Side-chain swaps in a minibinder against a DIM6/NTAB family protein

The target was a conserved protein of the DIM6/NTAB family from Actinomycetota.

Target sequence: MTLDNTATLGTRFGRPDPQDMRAVLGHFCTGIAVVTGQDGQRPVGFTCQSITSVSLDPPYVSFCPSRGSSTWPLIRAAGRMCINILADDQQSVCAQFARGSEDKFAGIAWSSATNGAPRLHGTLATIEADLEYEHGAGDHTIVVAHVTALQAHPGRPLLFYRGGYGTLGDRRAE

Starting binder sequence: MKLTEKDKQIVKEIIGYLKRKIAEGEKKLDLSAFYVAFGGDIKDGGFFFDLVEELHKATGDVKEIAEAFQDLLDSN

Structure prediction before any mutation:
């Protein structure tokens, strides 16, 4: 039995507001990825910024879909996915997959990866993976995926920082 | 319209985002950055995110959108 002393006292005192969570955690600059999979013959995908390396042996990565995602359950059911790390000229691709639109793949260049998941073209990197574990974590889950193939390409990343897009600056000389 | 406590929390988070963008000097909402900040394809917030999109189409002005959501919250 979990005592709810925190809900009575701690949730009001010392508990960060969700707005503060977003404001403060947004200072941790990330890349952006699109996680893709197949719903039968129909490609699906969603924008995700929570990609993390977890293990080298076995080769695991993680990401954290919202429990409210309408897309993640479809990819979960397939059990196979591609993680497409976006280049700095792919803000429009990012935007298209971040929305809950009916045809997220309209005008998007892609092909089937080895594992059958859609692989987006023009990206910095692609990671093919199989679903391994999924753990509940409040209003999100933590997905652990077993990596089966990796590719990287030249380019610069699309970044996300404090609720807005960014790009890498020039490396300072000296 | 009657807002649940969960609805009120979503509305407050949207207002918080918009106010931070106003404080940073943003005049027009970057709708795609907004969707990325909120994790994209979210079932539970669908109505309010659709409302942001409709207001973005109508005005695009961050301050006007924030005021509309504040009015919604204040009427509940």
């Amino acid at each position: 039995m979990t005592l709810d002393n925190t809900a009575t006292l701690g949730t009001r005192f010392g508990r960060p507001d969700p707005q503060d969570m977003r404001a403060v955690l947004g200072h941790f600059c990330t890349g952006i990825a699109v996680v893709t999979g197949q719903d039968g013959q129909r490609p699906v995908g969603f924008t995700c910024q929570s990609i993390t390396s977890v293990s080298l042996d076995p080769p695991y990565v993680s990401f954290c879909p919202s429990r409210g995602s309408s897309t993640w359950p479809l990819i979960r059911a397939a059990g196979r996915m591609c993680i497409n790390i976006l280049a700095d000229d792919q803000q429009s691709v990012c935007a298209q997959f971040a929305r809950g639109s009916e045809d997220k793949f309209a005008g998007i260049a892609w092909s089937s990866a080895t594992n059958g998941a859609p692989r987006l073209h023009g990206t910095l990197a692609t990671i093919e993976a199989d679903l391994e574990y999924e753990h509940g974590a409040g209003d999100h889950t933590i997905v652990v995926a077993h990596v089966t193939a990796l590719q990287a390409h030249p380019g610069r990343p699309l970044l996300f920082y404090r609720g807005g897009y960014g790009t890498l600056g020039d490396r300072r000389a000296e | 319209m009657k807002l649940t406590e969960k609805d009120k929390q979503i509305v407050k988070e949207i207002i918080g985002y918009l106010k931070r963008k106003i404080a940073e000097g943003e005049k027009k909402l970057d709708l795609s950055a907004f969707y990325v900040a909120f994790g994209g394809d979210i079932k539970d917030g669908g109505f309010f995110f659709d409302l942001v999109e409709e207001l973005h189409k109508a005005t695009g002005d961050v301050k006007e959108i924030a005021e509309a959501f504040q009015d919604l919250l204040d009427s509940n």

All structures and outcomes described here are computed predictions, untested by experiment.

The first variant combined A33→I + K43→Q, in the binder's second and third helices, and ranked worse than the start. Binder A33 had rested against target Y165, while K43 had lain along target G68, S69 and S70, making a backbone hydrogen bond with G68. The variant could not be placed reliably on the target, so its contacts offered no explanation, and neither swap could be blamed alone. The start remained the running best.

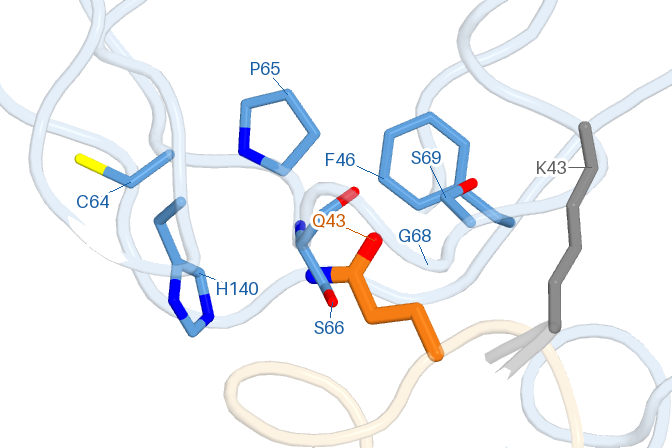
K43→Q laid onto the starting pose near target S66, G68 and S69, with the old side chain gray, the new one orange and target residues blue. Throughout, dashed lines are the polar contacts of just the one model drawn; only those that persist from model to model count as bonds in the text.

With R20→L + V36→A, in the first and second helices, predicted affinity decreased. Binder R20 had touched target A23, and V36 had sat against the rings of target F160 and Y165. Shortening the valine may have removed useful nonpolar contact, but the variant's pose was uncertain and the two effects could not be separated.

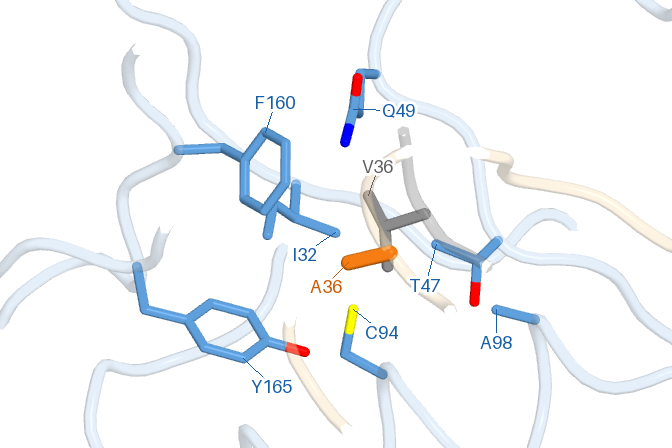
V36→A with surrounding target residues, including T47, F160 and Y165.

The pair G45→Y + G46→D, in the third helix, ranked better and became the running best. Neither glycine had made steady contact with the target. Now Y45 hydrogen-bonded to target R22, D46 just reached target R99, and binder I42 gained contact with target S66. Offering partners to two arginines may have helped, as may replacing flexible glycines within a helix, although the share of each swap was unknown.

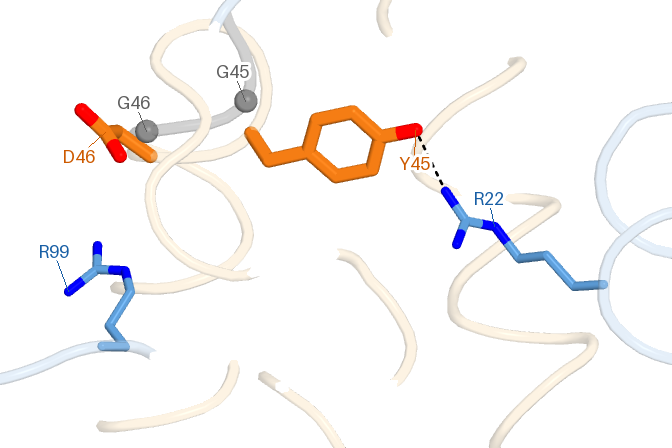
G45→Y + G46→D with target R22 and R99.

Next came D30→W + E53→D, which ranked worse than the running best. In the loop before the binder's second helix, D30 had only grazed target Q91 and Y165, whereas tryptophan lay against both. In the third helix, the shorter D53 kept the salt bridge to target R99. These contacts did not explain the decline, and both swaps were dropped.

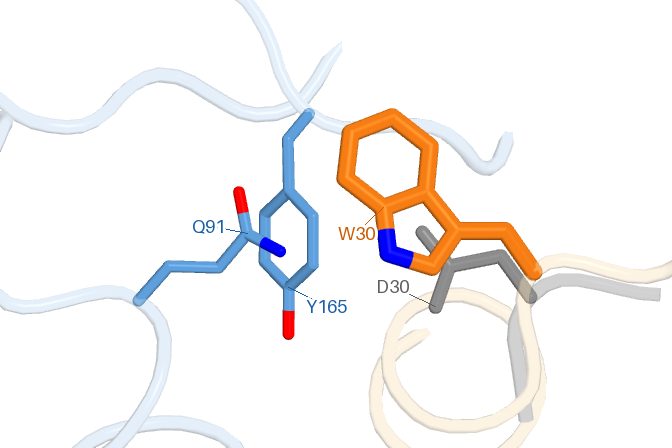
D30→W with target Q91 and Y165.

The first-helix swap R20→K decreased predicted affinity. In the running best, arginine touched target A23 and hydrogen-bonded to the backbone of target Q19. Lysine contacted both and formed a salt bridge with target D20, but the hydrogen bond disappeared, as did the packing of binder Y17 against target G163. The new charge pair apparently did not make up for these losses.

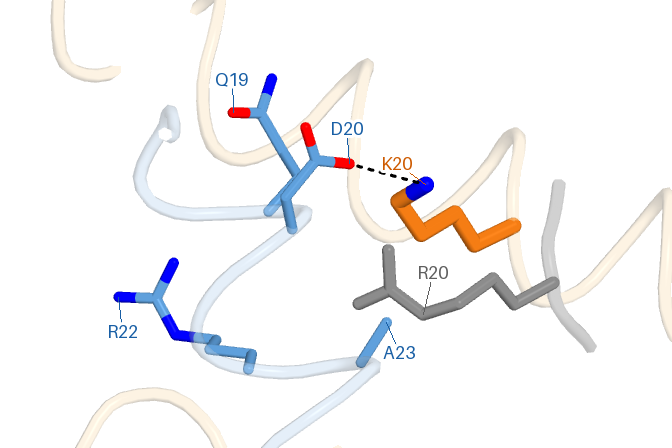
Binder R20→K with target Q19, D20, R22 and A23.

The loop swap D30→Y left the ranking about the same and was not kept. Where aspartate had made only glancing contact, tyrosine settled against target Q91 and Y165 and hydrogen-bonded to Q91. Extra contact here seemed to bring little net benefit, perhaps because polar groups must give up water to make it.

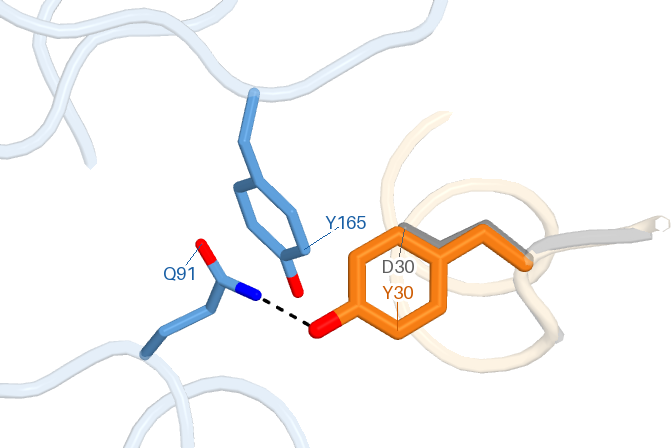
D30→Y with target Q91 and Y165.

A variant carrying A33→D + E53→D ranked far worse. Binder D53 still paired with target R99. D33 kept alanine's contact with target Y165, hydrogen-bonded to its backbone and reached target G164, while binder D41 gained a backbone bond to target A98. However, binder S32 lost its hydrogen bond to target Y165, K21 its bond to the backbone of target R162, and Y17 its packing against target G163. A larger, charged group at position 33 plausibly disturbed its neighbors, though this variant did not isolate that swap.

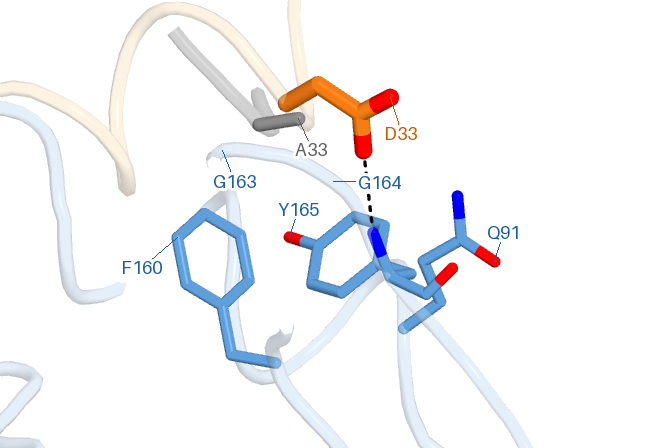
A33→D with target F160, G163, G164 and Y165.

Predicted affinity increased with Y35→F, in the second helix, and this swap joined Y45 and D46 in the running best. Both rings lay against target A98 and R99, and the only other change was a lost hydrogen bond from binder D41 to target S70. The contacts therefore did not explain the gain. One possibility is that the tyrosine hydroxyl had been partly shielded from water without a bonding partner.

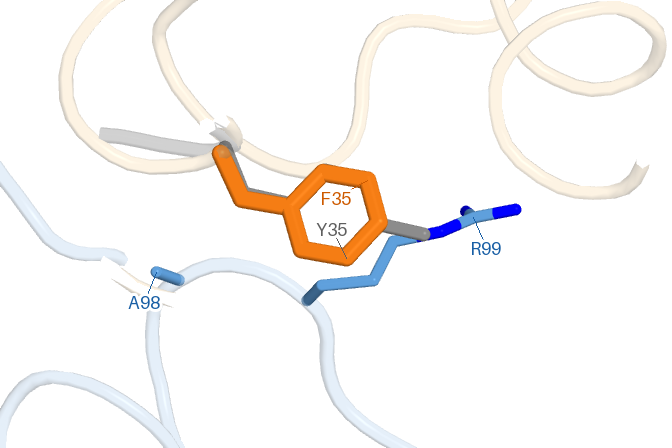
Y35→F with target A98 and R99.

After E24→S, in the first helix, predicted affinity was essentially unchanged, and the running best kept E24. Glutamate had formed a salt bridge with target R162, whereas serine made no lasting contact. Binder R20 also lost its bond to the backbone of target Q19. Neither interaction appeared essential, a reminder that a salt bridge competing with water can be worth little.

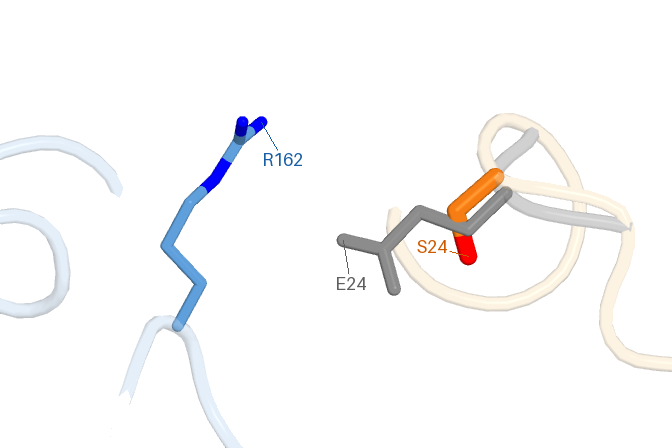
E24→S with target R162.

The single swap A33→T ranked worse. From the second helix, threonine reached target F160 and G164 as well as Y165, and binder R20 and D41 gained contacts with target Q19 and S69, respectively. Yet binder Y17 lost both its hydrogen bond and its packing at target G163, and Q9 left target P18. The branched side chain may have wedged the first helix out of position. A need for a small residue here would also fit the earlier variants containing I33 and D33.

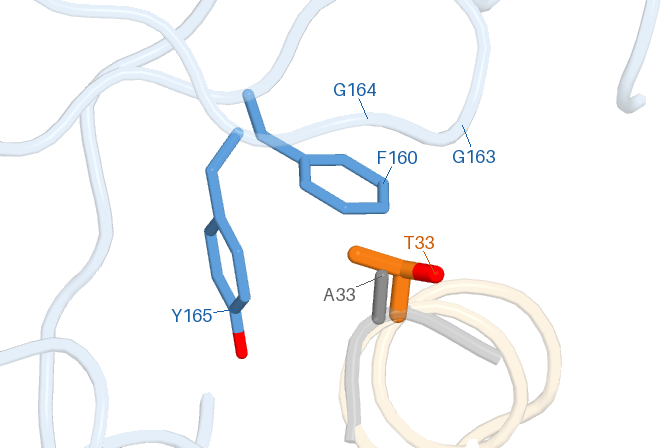
A33→T with target F160, G163, G164 and Y165.

Introducing G16→D into the first helix decreased predicted affinity. Glycine had no steady partner, while aspartate pressed against target Q19. Along the same helix, Q9 lost contact with target P18, Y17 its packing against target G163, and R20 its bond to target Q19. This suggested that a side chain at position 16 interfered with the seating of the helix.

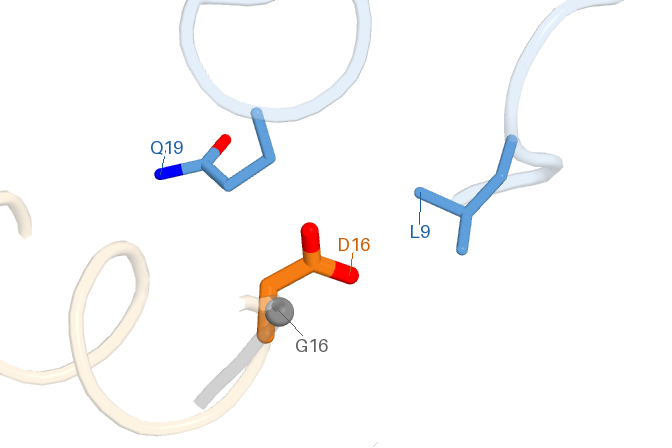
G16→D with target L9 and Q19.

One turn earlier in that helix, K12→H ranked about level with the running best and was not carried forward. Lysine and histidine each only brushed target Q19, consistent with a peripheral position that contributed little.

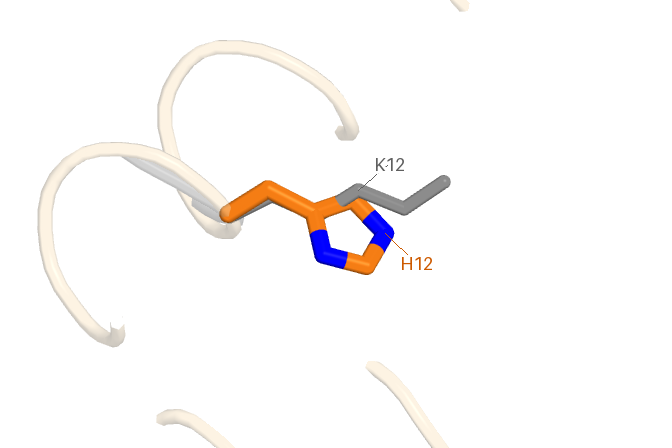
K12→H, with no target residue close enough to be drawn.

With Y17→R, also in the first helix, predicted affinity decreased sharply. Tyrosine had lain against target G163 and hydrogen-bonded to its backbone, but arginine only skimmed target Q19 and G163. Binder Q9, R20 and K21 lost interactions with target P18, Q19 and R162, respectively. A new salt bridge from binder R20 to target D20 and a bond from D41 to target S70 did not compensate. Glycine leaves the target backbone accessible, and a flat ring tipped with a hydroxyl probably suited that surface much better than a flexible, charged chain.

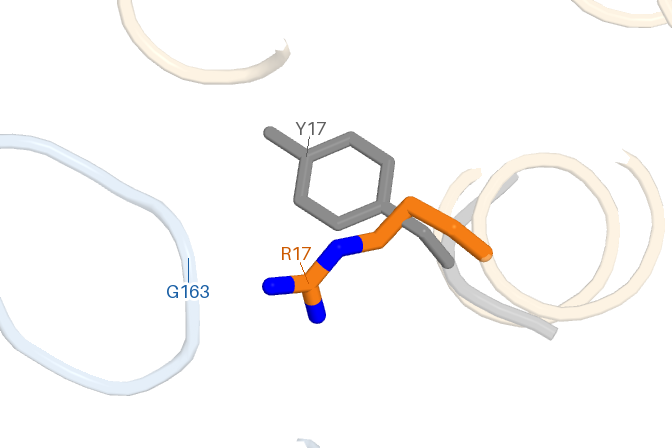
Y17→R with target G163.

The combination A37→L + I42→Q made no appreciable difference to the ranking, and neither swap was retained. In the second helix, leucine kept contact with target F160 and touched R22 and G163, but lacked alanine's backbone bond to target R22. In the following loop, glutamine added a hydrogen bond to target S66 while giving up isoleucine's contact with target G68. Binder R20 lost its bond to target Q19. The swaps could have been individually neutral or could have offset each other.

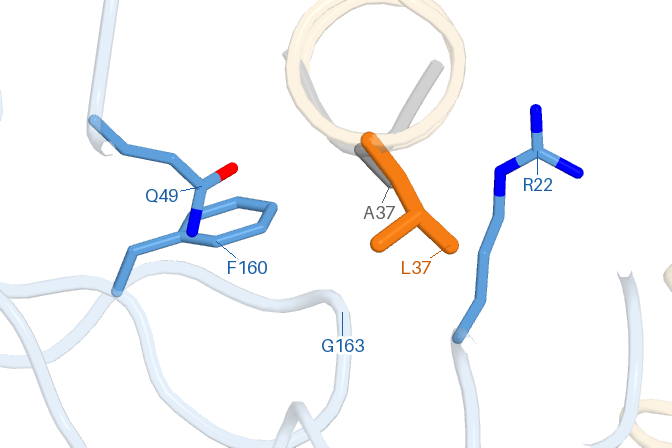
A37→L with target R22, Q49, F160 and G163.

The G16→T variant ranked far worse. Like aspartate, threonine met target Q19 where glycine had made no stable contact. Binder Q9 again parted from target P18 and R20 lost its bond to target Q19, although D41 gained one to target S70. Since both a charged and a neutral side chain were unfavorable, bulk was the likelier common cause, and threonine's branching near the backbone may have aggravated it.

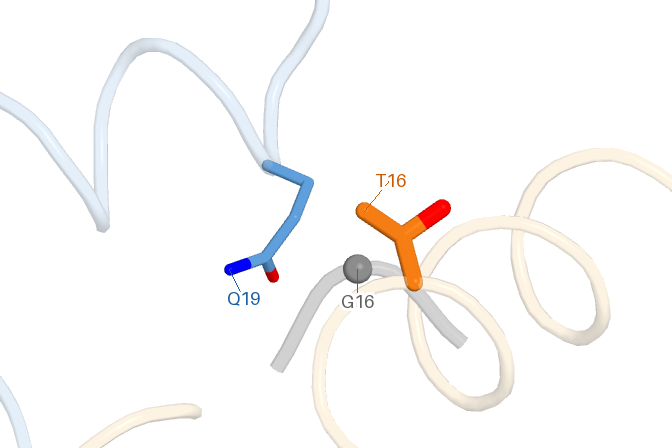
G16→T with target Q19.

Predicted affinity held roughly steady with E53→S, in the third helix, and E53 stayed in the running best. Serine gave up the salt bridge to target R99 and found no other partner. That bridge seemed dispensable, possibly because other acidic residues on the same helix lay near the arginine.

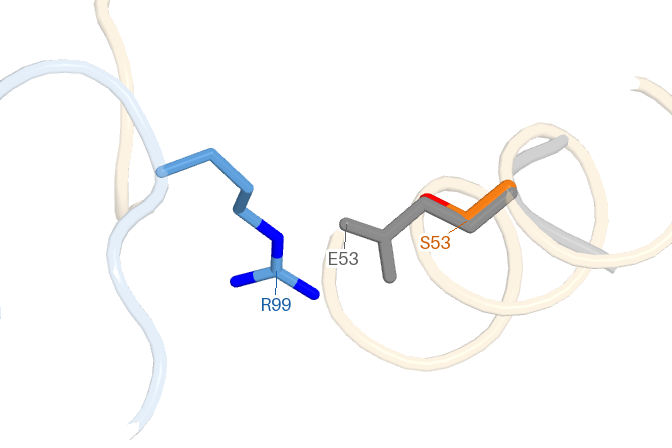
E53→S with target R99.

In the loop between the second and third helices, I42→D ranked better and became the running best. Isoleucine had leaned against target S66 and G68, whereas aspartate hydrogen-bonded to S66 and still touched G68. Neighboring binder D41 gained contact with target S69 and exchanged a backbone-to-backbone bond with S70 for another hydrogen bond to that residue. Binder E13 added contact with target R22, while R20 lost its bond to target Q19. A short hydrogen-bond acceptor probably matched the serine-rich target loop better than a hydrocarbon did. Glutamine had also bonded to S66 without a gain, but it was longer, uncharged and accompanied by another swap.

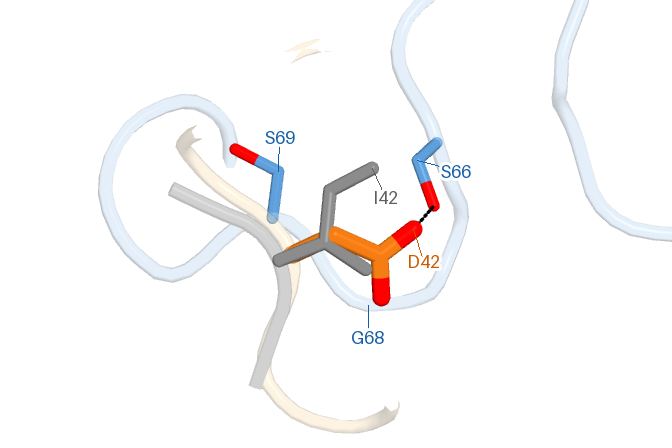
I42→D with target S66, G68 and S69.

At the adjacent loop position, D41→T decreased predicted affinity. Aspartate had nestled against target S69, S70 and T71, hydrogen-bonding to their side chains and to the backbone of S70 and T71. Threonine bonded only to S70. Binder G40 also lost its backbone bonds to target A98 and R99, and K43 shifted its packing from target S70 to G68. A hydroxyl apparently could not replace the carboxylate in organizing this loop, and D41 was kept.

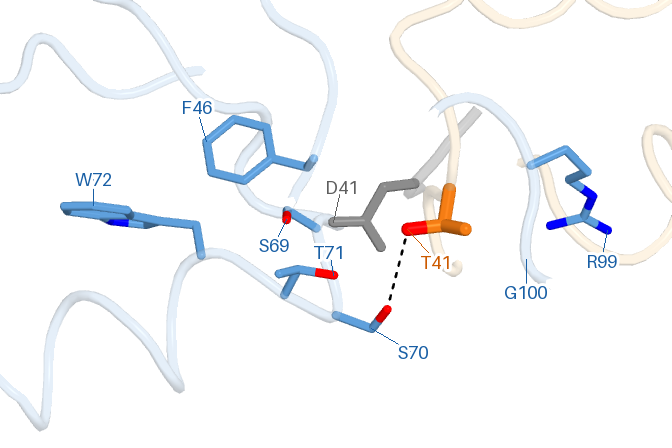
D41→T with nearby target residues, including S69, S70, T71 and R99.

The best design overall carried Y35→F + I42→D + G45→Y + G46→D. It ranked far better than the start, and its interface was predicted with confidence.

Final binder sequence: MKLTEKDKQIVKEIIGYLKRKIAEGEKKLDLSAFFVAFGGDDKDYDFFFDLVEELHKATGDVKEIAEAFQDLLDSN

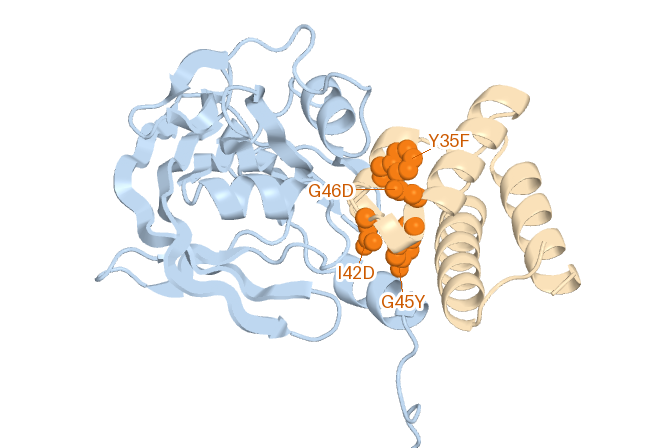
The whole final complex, with the target pale blue, the binder pale orange and side chains that differ from the start as orange spheres.

Taken together, the predictions favored a binder with a largely nonpolar second helix followed by a polar loop. On that helix, the preferred residues were a small alanine at 33 against target Y165 and phenylalanine at 35 against target A98 and R99. Binder V36 contacted target T47, F160 and Y165, although its contribution was never isolated. In the loop, aspartates at 41 and 42 suited the hydrogen-bond donors between target S66 and T71. In the third helix, Y45 and D46 were favored as a pair, with Y45 bonding to target R22 and D46 joining binder D50 and E53 in salt bridges to target R99. The first helix fared best with glycine at 16, tyrosine at 17 against target G163, and arginine rather than lysine at 20.

Binder positions 12, 24, 30 and 53 tolerated the single swaps tried without benefiting from them. The predictions argued against adding bulk at 16 or 33, replacing the ring at 17 with arginine, or trading the carboxylate at 41 for threonine. Each of those swaps also cost contacts elsewhere, so the modelled interface favored side chains that fitted their own site while leaving their neighbors in place.